Side-chain replacements in a minibinder against an acyl-CoA thioesterase

The binder covered an exposed β-strand on an acyl-CoA thioesterase from an unclassified Enterovirga, together with the helical surface beside it. All structures and outcomes here were computed rather than measured, so every statement about binding is a prediction from a modelled interface.

Target sequence, possibly one domain of the enzyme: MNGHVNNAVFAAMAESGRVNLFRTRLGDDERGETFWVIAKLTIEFKSELYYPGRVRTGTWIRHLGRSSLGLAQIIERDDGGVAATAEAVCVQMSRATRRPEPFSDARRRLANELLRSDPST

Starting binder, 93 residues: SKIPEDFPQVPEDKFGDLSEEQLIEIAKEFFREQMYGFPELIDPENFDDADITVERDEDGNKIVIIRFRGWILRVRFIQGRGPAMLVIDLKPE

The two are predicted to dock like this:
Amino acid sequence: MNGHVNNAVFAAMAESGRVNLFRTRLGDDERGETFWVIAKLTIEFKSELYYPGRVRTGTWIRHLGRSSLGLAQIIERDDGGVAATAEAVCVQMSRATRRPEPFSDARRRLANELLRSDPST
Amino acid sequence: SKIPEDFPQVPEDKFGDLSEEQLIEIAKEFFREQMYGFPELIDPENFDDADITVERDEDGNKIVIIRFRGWILRVRFIQGRGPAMLVIDLKPE
């Protein structure tokens, strides 16, 4: 394995966490009227990832805009150590207009719940 | 239990060990993931039409820039004294 494969694995893990949040918590339909574009992504590598096993990815919403989400992510190793952190700006796009599309009231409410549902429980 | 591993990490020369070809492949993979929103205009498996360059910022970090189908992706591979970082921007031309 070379180093670029390790970096691709971190990016894929972060993406998987975002896709899971969109699909399971925000009612995203992959073939619907909207789609998501990552306008910005910063990944900071904190420690080396040990040979393939399981990692855990946490994703939460830091900011909620009209058509955008500020997301924060943590990728943890099985031993509890932080392998990487990520911050993302994701923009909801209209398939029809190819422009940012404001969140529906329903999606906004779902997103707002995620601002409060993380570890406040 | 943990997976105990004599896991040789990417050494202190993290992105610096990667060839431009390897850095470009990472950037292409990110770009391809965004293409699902534009399937009628973009063939995500073919970057022959893309304008791909590798530049350096003022700190010497490599930046892969892909211009393709009206979009600009920039992937900055940061390494130095602190933790290694990837900074990715994607925007329309």
């Amino acid at each position: 394995m070379n180093g670029h494969v390790n970096n691709a694995v971190f990016a894929a893990m972060a993406e998987s966490g975002r896709v899971n949040l969109f699909r399971t918590r925000l009612g995203d339909d992959e073939r619907g009227e909207t789609f998501w574009v990552i306008a910005k992504l910063t990944i900071e590598f904190k420690s080396e990832l040990y040979y393939p096993g399981r990692v855990r990815t946490g994703t939460w919403i830091r900011h909620l805009g009209r058509s955008s989400l500020g997301l924060a992510q943590i990728i943890e190793r099985d031993d509890g150590g932080v392998a990487a952190t990520a911050e993302a700006v994701c923009v909801q796009m209209s398939r029809a207009t190819r422009r940012p599309e404001p969140f529906s009231d329903a999606r906004r409410r779902l997103a707002n719940e995620l601002l409060r549902s993380d570890p406040s429980t | 239990s943990k997976i105990p591993e004599d896991f040789p990490q990417v050494p202190e020369d993290k992105f610096g060990d990667l060839s431009e070809e390897q850095l470009i492949e990472i950037a292409k993979e990110f770009f391809r993931e965004q293409m699902y929103g534009f399937p009628e205009l973009i063939d995500p498996e073919n970057f022959d039409d893309a304008d791909i360059t590798v530049e350096r910022d003022e700190d010497g970090n490599k930046i892969v820039i892909i211009r393709f189908r009206g979009w600009i992706l920039r992937v900055r591979f940061i390494q130095g004294r602190g933790p290694a970082m990837l900074v990715i921007d994607l925007k329309p031309e």

In the starting model, binder residues 84 to 90, mostly in its fourth strand, paired through the backbone with target residues Ala39 to Phe45. The binder's first helix and neighbouring loops lay across the adjacent surface. Each round made replacements in the baseline, the best binder so far.

1. Leu18Phe/Pro83Glu/Asp89Glu changed two loop residues, Leu18 against target Gly3 and His4 and Pro83 against target Glu44, plus strand residue Asp89, which grazed target Ala39 and Lys40. The mutant was predicted to bind less avidly than the baseline and was dropped. The pose shifted, and although Glu89 packed on target Lys40, Phe18 and Glu83 kept no steady contact. Placing an acid beside target Glu44 may have contributed.

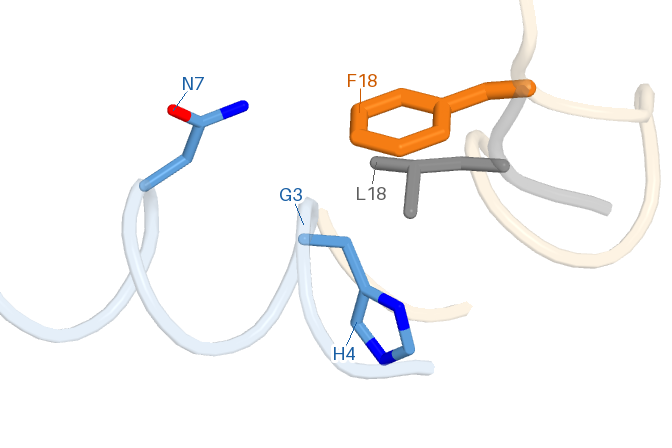
Leu18Phe near target Gly3, His4 and Asn7, with the old side chain gray, the new one orange and target residues blue. Here and below, any dashes link polar atoms that lie close in one sampled model; a bond that most other predictions lack is treated as absent in the text.

2. Glu33Ser/Ala84Phe removed a first-helix carboxylate close to the like charge of target Glu15, and enlarged a loop residue whose backbone hydrogen-bonded to target Phe45. This made predicted binding much weaker, and the baseline stood. No reliable pose emerged, so any benefit from relieving the repulsion could not be separated from the cost of a shorter residue 33 or a bulky residue 84.

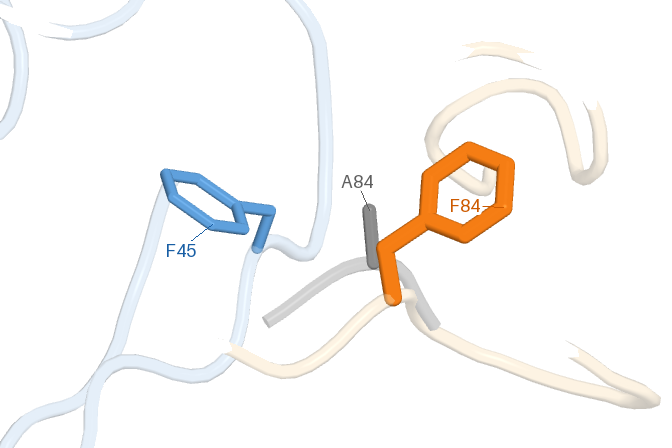
Ala84Phe beside target Phe45.

3. Phe30His/Ala84Pro/Asp89Pro altered the helix residue resting on target Leu41, along with Ala84 and Asp89, which bordered the target's strand. Per the model, binding moved sharply downward, and the variant was discarded. It could not be placed with confidence. Proline has no backbone NH and suits strand pairing poorly, while histidine is a more polar partner for leucine, so any of the three could have been responsible.

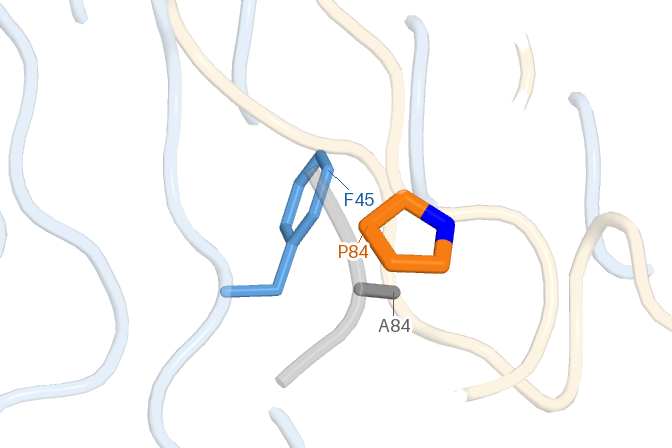
Ala84Pro, superposed on the baseline pose, beside target Phe45.

4. Phe15Tyr/Glu33Asp/Pro83Ala added a hydroxyl to a loop ring lying on target Asn7 and Phe45, shortened the acid near target Glu15, and trimmed the proline on target Glu44. The mutant was expected to bind far less avidly and was not kept. With no dependable pose the cause stayed open, though aspartate retained the unfavourable charge and is a poorer helix former.

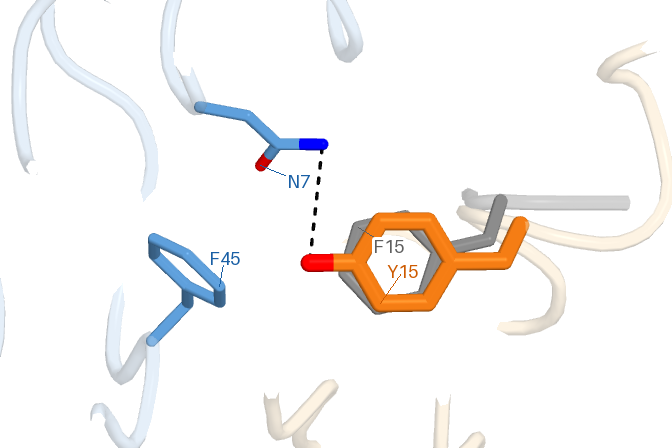
Phe15Tyr with target Asn7 and Phe45.

5. Ile88Val shortened a strand residue that both packed on target Leu41 and hydrogen-bonded to its backbone. It made predicted binding essentially no different, so isoleucine stayed. Val88 preserved both interactions, and new contacts elsewhere, including binder Ile3 on target Met13 and Val55, brought no net gain. Either β-branched hydrophobic residue apparently sufficed.

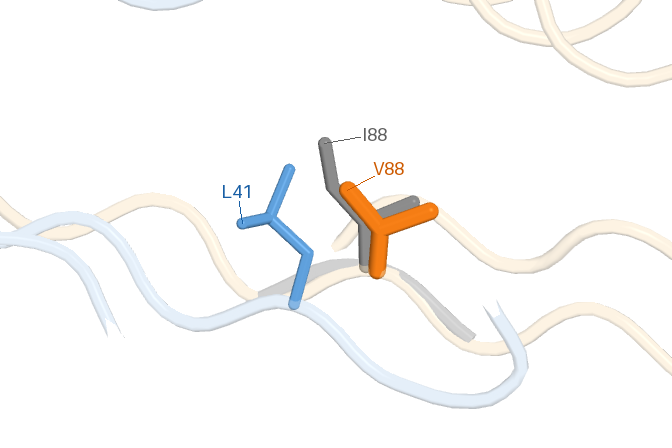
Ile88Val against target Leu41.

6. Gln34Val replaced a loop residue just past the first helix that packed on target Ile38 and hydrogen-bonded to its backbone. Per the model, binding moved upward, and this became the baseline. Val34 still packed on Ile38, now with a backbone-to-backbone hydrogen bond. As the pose shifted, binder Phe30 reached target Ile43, while contacts with target His4, Asn6 and Trp36 were lost. Valine's preference for an extended backbone probably suited pairing with this strand.

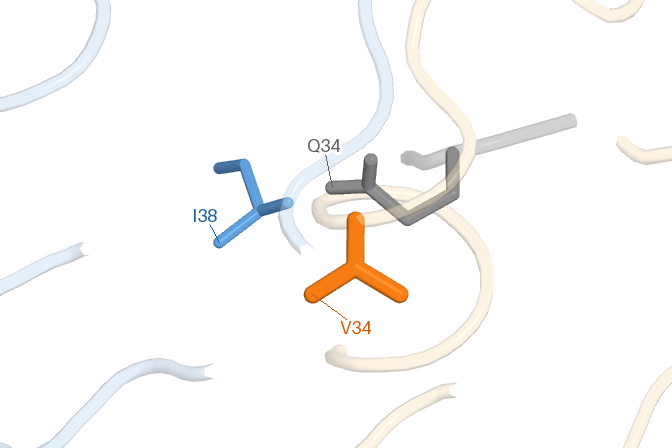
Gln34Val at target Ile38, with the old binder superposed on the new pose.

7. Phe7Trp/Gln9Arg changed two N-terminal loop residues that by then had no steady hold on the target. The mutant was predicted to bind more avidly and was carried forward. In a shifted pose, Trp7 packed on target Val9, Arg9 brushed target Asn6 and Leu49 to Tyr51, and binder Met35 gained target Val37. The larger ring may have helped, but so may the repositioning.

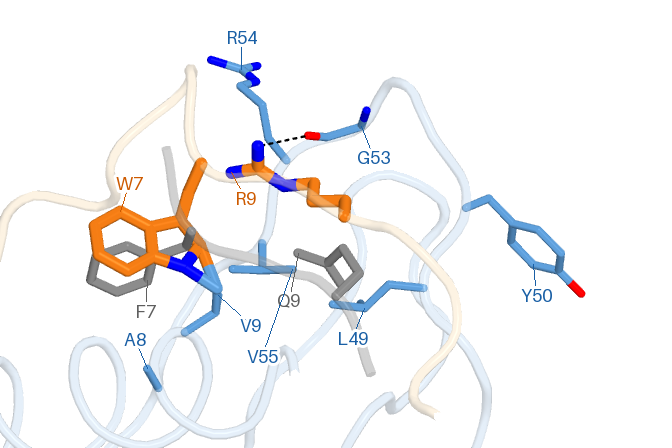
Phe7Trp/Gln9Arg near target Val9, Leu49 and Tyr50, with the old binder superposed on the new pose.

8. Arg9Lys/Pro11Val/Trp71Arg altered three light contacts: Arg9 around target Tyr50, loop residue Pro11 by target Asn6, and third-strand Trp71 by target Val37 and Met93. The combination made computed binding much weaker and was set aside. The binder sat differently, with Lys9 and Val11 disengaged and Arg71 packed on and hydrogen-bonded to target Tyr51. A charge may have been ill suited to the tryptophan's hydrophobic surroundings.

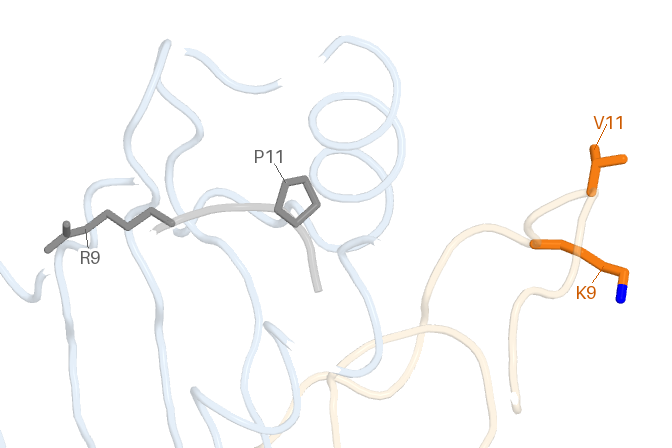
Arg9Lys/Pro11Val, with the old binder superposed on the new pose and no target residue near enough to draw.

9. Trp7Leu/Arg9Pro/Glu33Arg revisited the loop residues on target Val9 and near target Tyr50, and reversed the charge of Glu33, which packed on target Ala11 and Glu15 and formed a salt bridge with target Arg18. Per the model, binding moved upward, and all three entered the baseline. Leu7 and Pro9 made no steady contact, whereas Arg33 lay along target Ala11, Ala12 and Glu15 and formed a salt bridge with Glu15. Binder Tyr36 also gained packing on target Phe22 and Trp36 and a backbone bond to the latter. Turning repulsion into attraction was the likeliest explanation, though it was not tested alone.

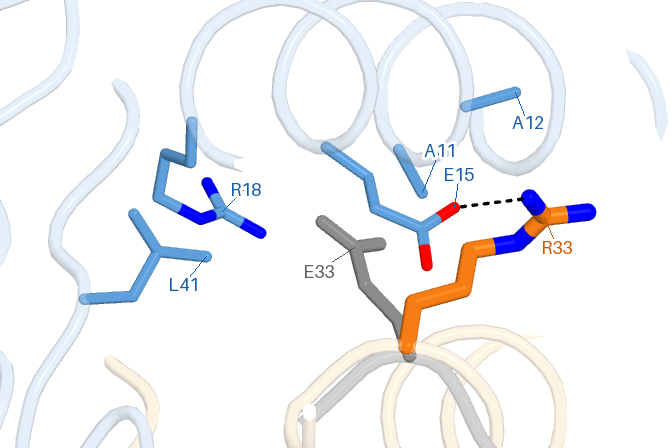
Glu33Arg among target Ala11, Ala12, Glu15 and Arg18.

10. Ile26Leu/Arg33Asn changed two first-helix residues, one lying on target His4 and Asn7, the other paired with target Glu15. The mutant was expected to bind far less avidly, leaving the baseline in place. In a different pose, Leu26 met target Arg23 and Asn33 only skimmed target Ala12 and Glu15. Asparagine offered neither arginine's reach nor its charge, though the leucine may also have mattered.

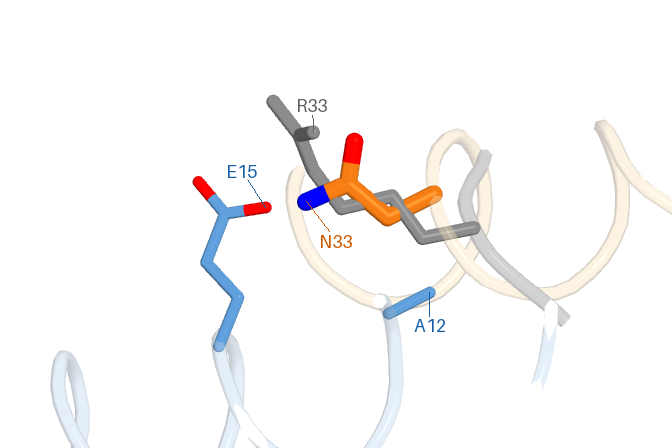
Arg33Asn near target Ala12 and Glu15, with the old binder superposed on the new pose.

11. Pro83Arg/Met85Lys/Asp89Thr replaced two residues packed on target Glu44 and the aspartate grazing target Ala39 and Lys40. These made predicted binding about the same and were not adopted. Arg83 formed a salt bridge with target Glu44, Lys85 packed on target Thr42 and Glu44, and Thr89 on target Lys40. Binder Ala84 gained packing on target Phe45, but contacts with target His4 and Val37 disappeared. Gains and losses may have cancelled, and exposed ion pairs often contribute little.

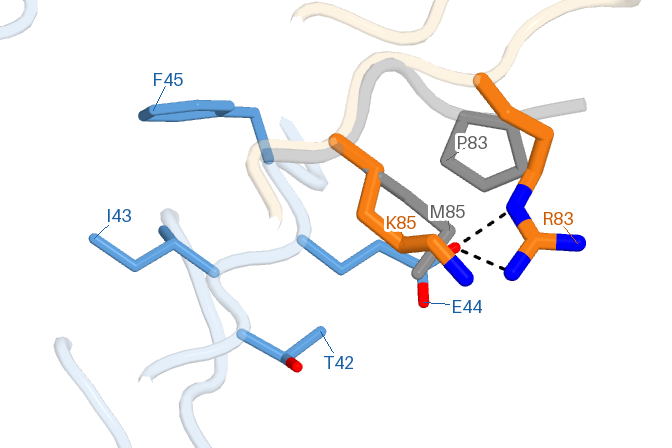
Met85Lys/Pro83Arg along target Thr42 to Phe45.

12. Phe15His/Ile26Lys/Ile88Glu put polar groups in place of hydrophobic ones resting, respectively, on target Phe45, on His4 and Asn7, and on Leu41. Per the model, binding moved steeply downward, and the baseline was retained. No trustworthy pose was found. Burying a carboxylate against target Leu41 would be costly, but all three could have eroded the packing.

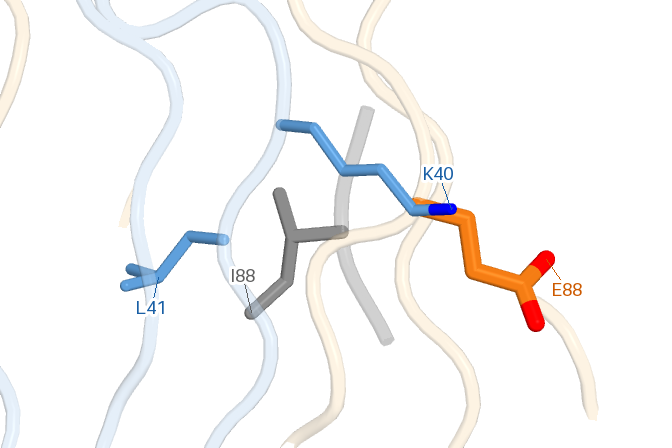
Ile88Glu, superposed on the baseline pose, near target Lys40 and Leu41.

13. Val10Leu/Ile26Phe enlarged a loop residue on target Asn6 and Leu49 and the helix residue on target His4 and Asn7. The mutant was predicted to bind much less avidly and was dropped. Leu10 kept only target Asn6, and Phe26 moved to target Ala8. The binder's N-terminus gained contacts, but its Phe30 left target Ile43 and its Arg33 left target Ala11, suggesting that extra bulk displaced the helix.

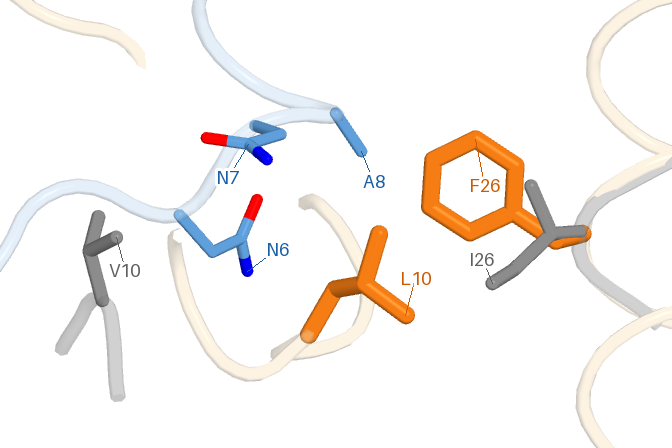
Val10Leu/Ile26Phe near target Asn6, Asn7 and Ala8, with the old binder superposed on the new pose.

14. Met35Asn/Asp89Phe changed the loop methionine on target Val37 and the aspartate near target Ala39 and Lys40. The pair made modelled binding much weaker and was not kept. Asn35 lost steady contact, Phe89 packed on target Ile38, and the shifted binder's Ile26 left target His4 and Asn7. Lost hydrophobic cover or the intruding ring may have outweighed a new salt bridge from binder Lys14 to target Glu48.

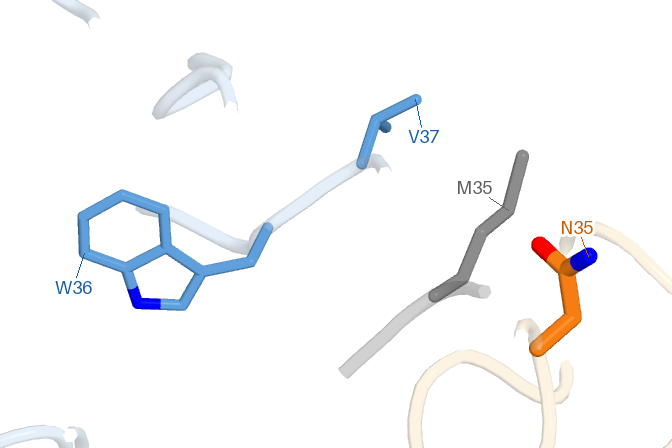
Met35Asn beside target Trp36 and Val37.

15. Glu12Ser/Asp13His/Leu86Tyr altered two loop acids, the first just reaching target Glu48 and the second free, and a strand leucine that packed on target Phe45 and bonded to the backbone of target Ile43. Per the model, binding moved far downward, and the baseline stood. Ser12 was disengaged, His13 hydrogen-bonded to target Glu48, and Tyr86 kept the leucine's contacts while adding packing on target Asn7 and Ile43. However, binder Ile26 lost target His4 and Asn7, and binder Arg33 lost target Ala11. The tyrosine may have wedged the helix away.

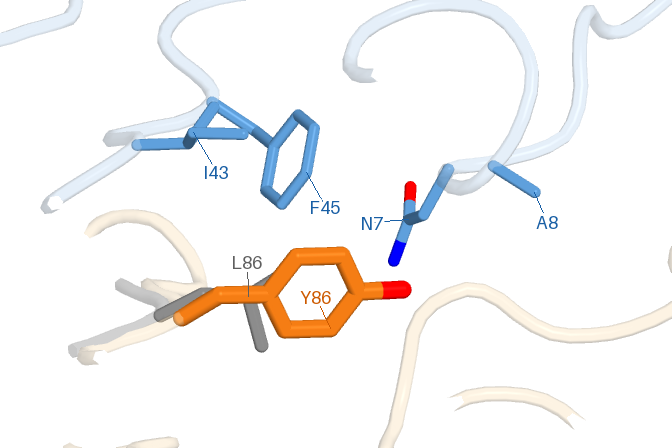
Leu86Tyr among target Asn7, Ala8, Ile43 and Phe45.

16. Arg33Ala truncated the helix side chain that covered target Ala11 and Ala12 and paired with target Glu15. The mutant was expected to bind far less avidly, so arginine stayed. Ala33 only brushed target Val9 and Ala12. As the pose shifted, binder Val34 lost its backbone bond to target Ile38, and binder Met35 and Tyr36 left target Val37 and Phe22. This single replacement suggested that the arginine also held the following loop in place.

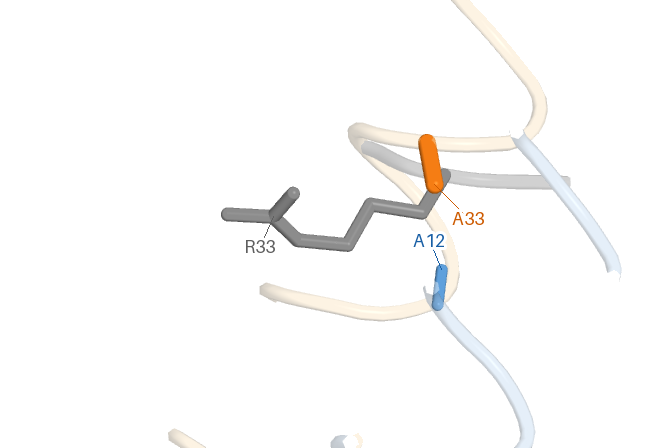
Arg33Ala near target Ala12, with the old binder superposed on the new pose.

The best design came from round 9 and differed from the start by Phe7Leu/Gln9Pro/Glu33Arg/Gln34Val. It was predicted to bind far better than the starting binder, through a confidently modelled interface.

Final sequence: SKIPEDLPPVPEDKFGDLSEEQLIEIAKEFFRRVMYGFPELIDPENFDDADITVERDEDGNKIVIIRFRGWILRVRFIQGRGPAMLVIDLKPE

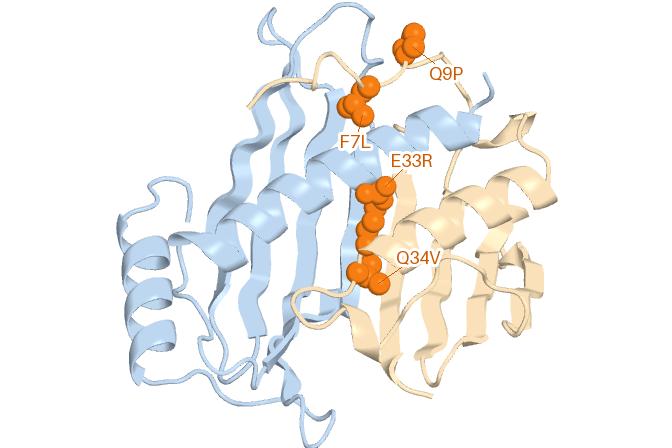
The final complex, with the target pale blue, the binder pale orange and side chains differing from the start as orange spheres.

The predictions favoured a binder that paired with the target's exposed strand, using its residues 84, 86, 88 and 90 along target Phe45 to Ala39 and a valine at 34 against target Ile38. At binder position 33 they favoured arginine, long enough to cover target Ala11 and Ala12 and oppositely charged to target Glu15. Isoleucine and valine served about equally at binder position 88. The binder's Phe15, Ile26, Phe30, Met35, Tyr36 and Leu86 supplied further hydrophobic packing, whereas its positions 7 and 9 needed no steady contact.

The predictions disfavoured a short residue at binder position 33. On the less certain evidence of combined replacements, they also disfavoured polar groups at the hydrophobic contacts, prolines along the pairing segment, and aromatic bulk at binder positions 26 and 86. New contacts with target Glu44 or Glu48 came with no predicted gain in variants that gave up packing elsewhere.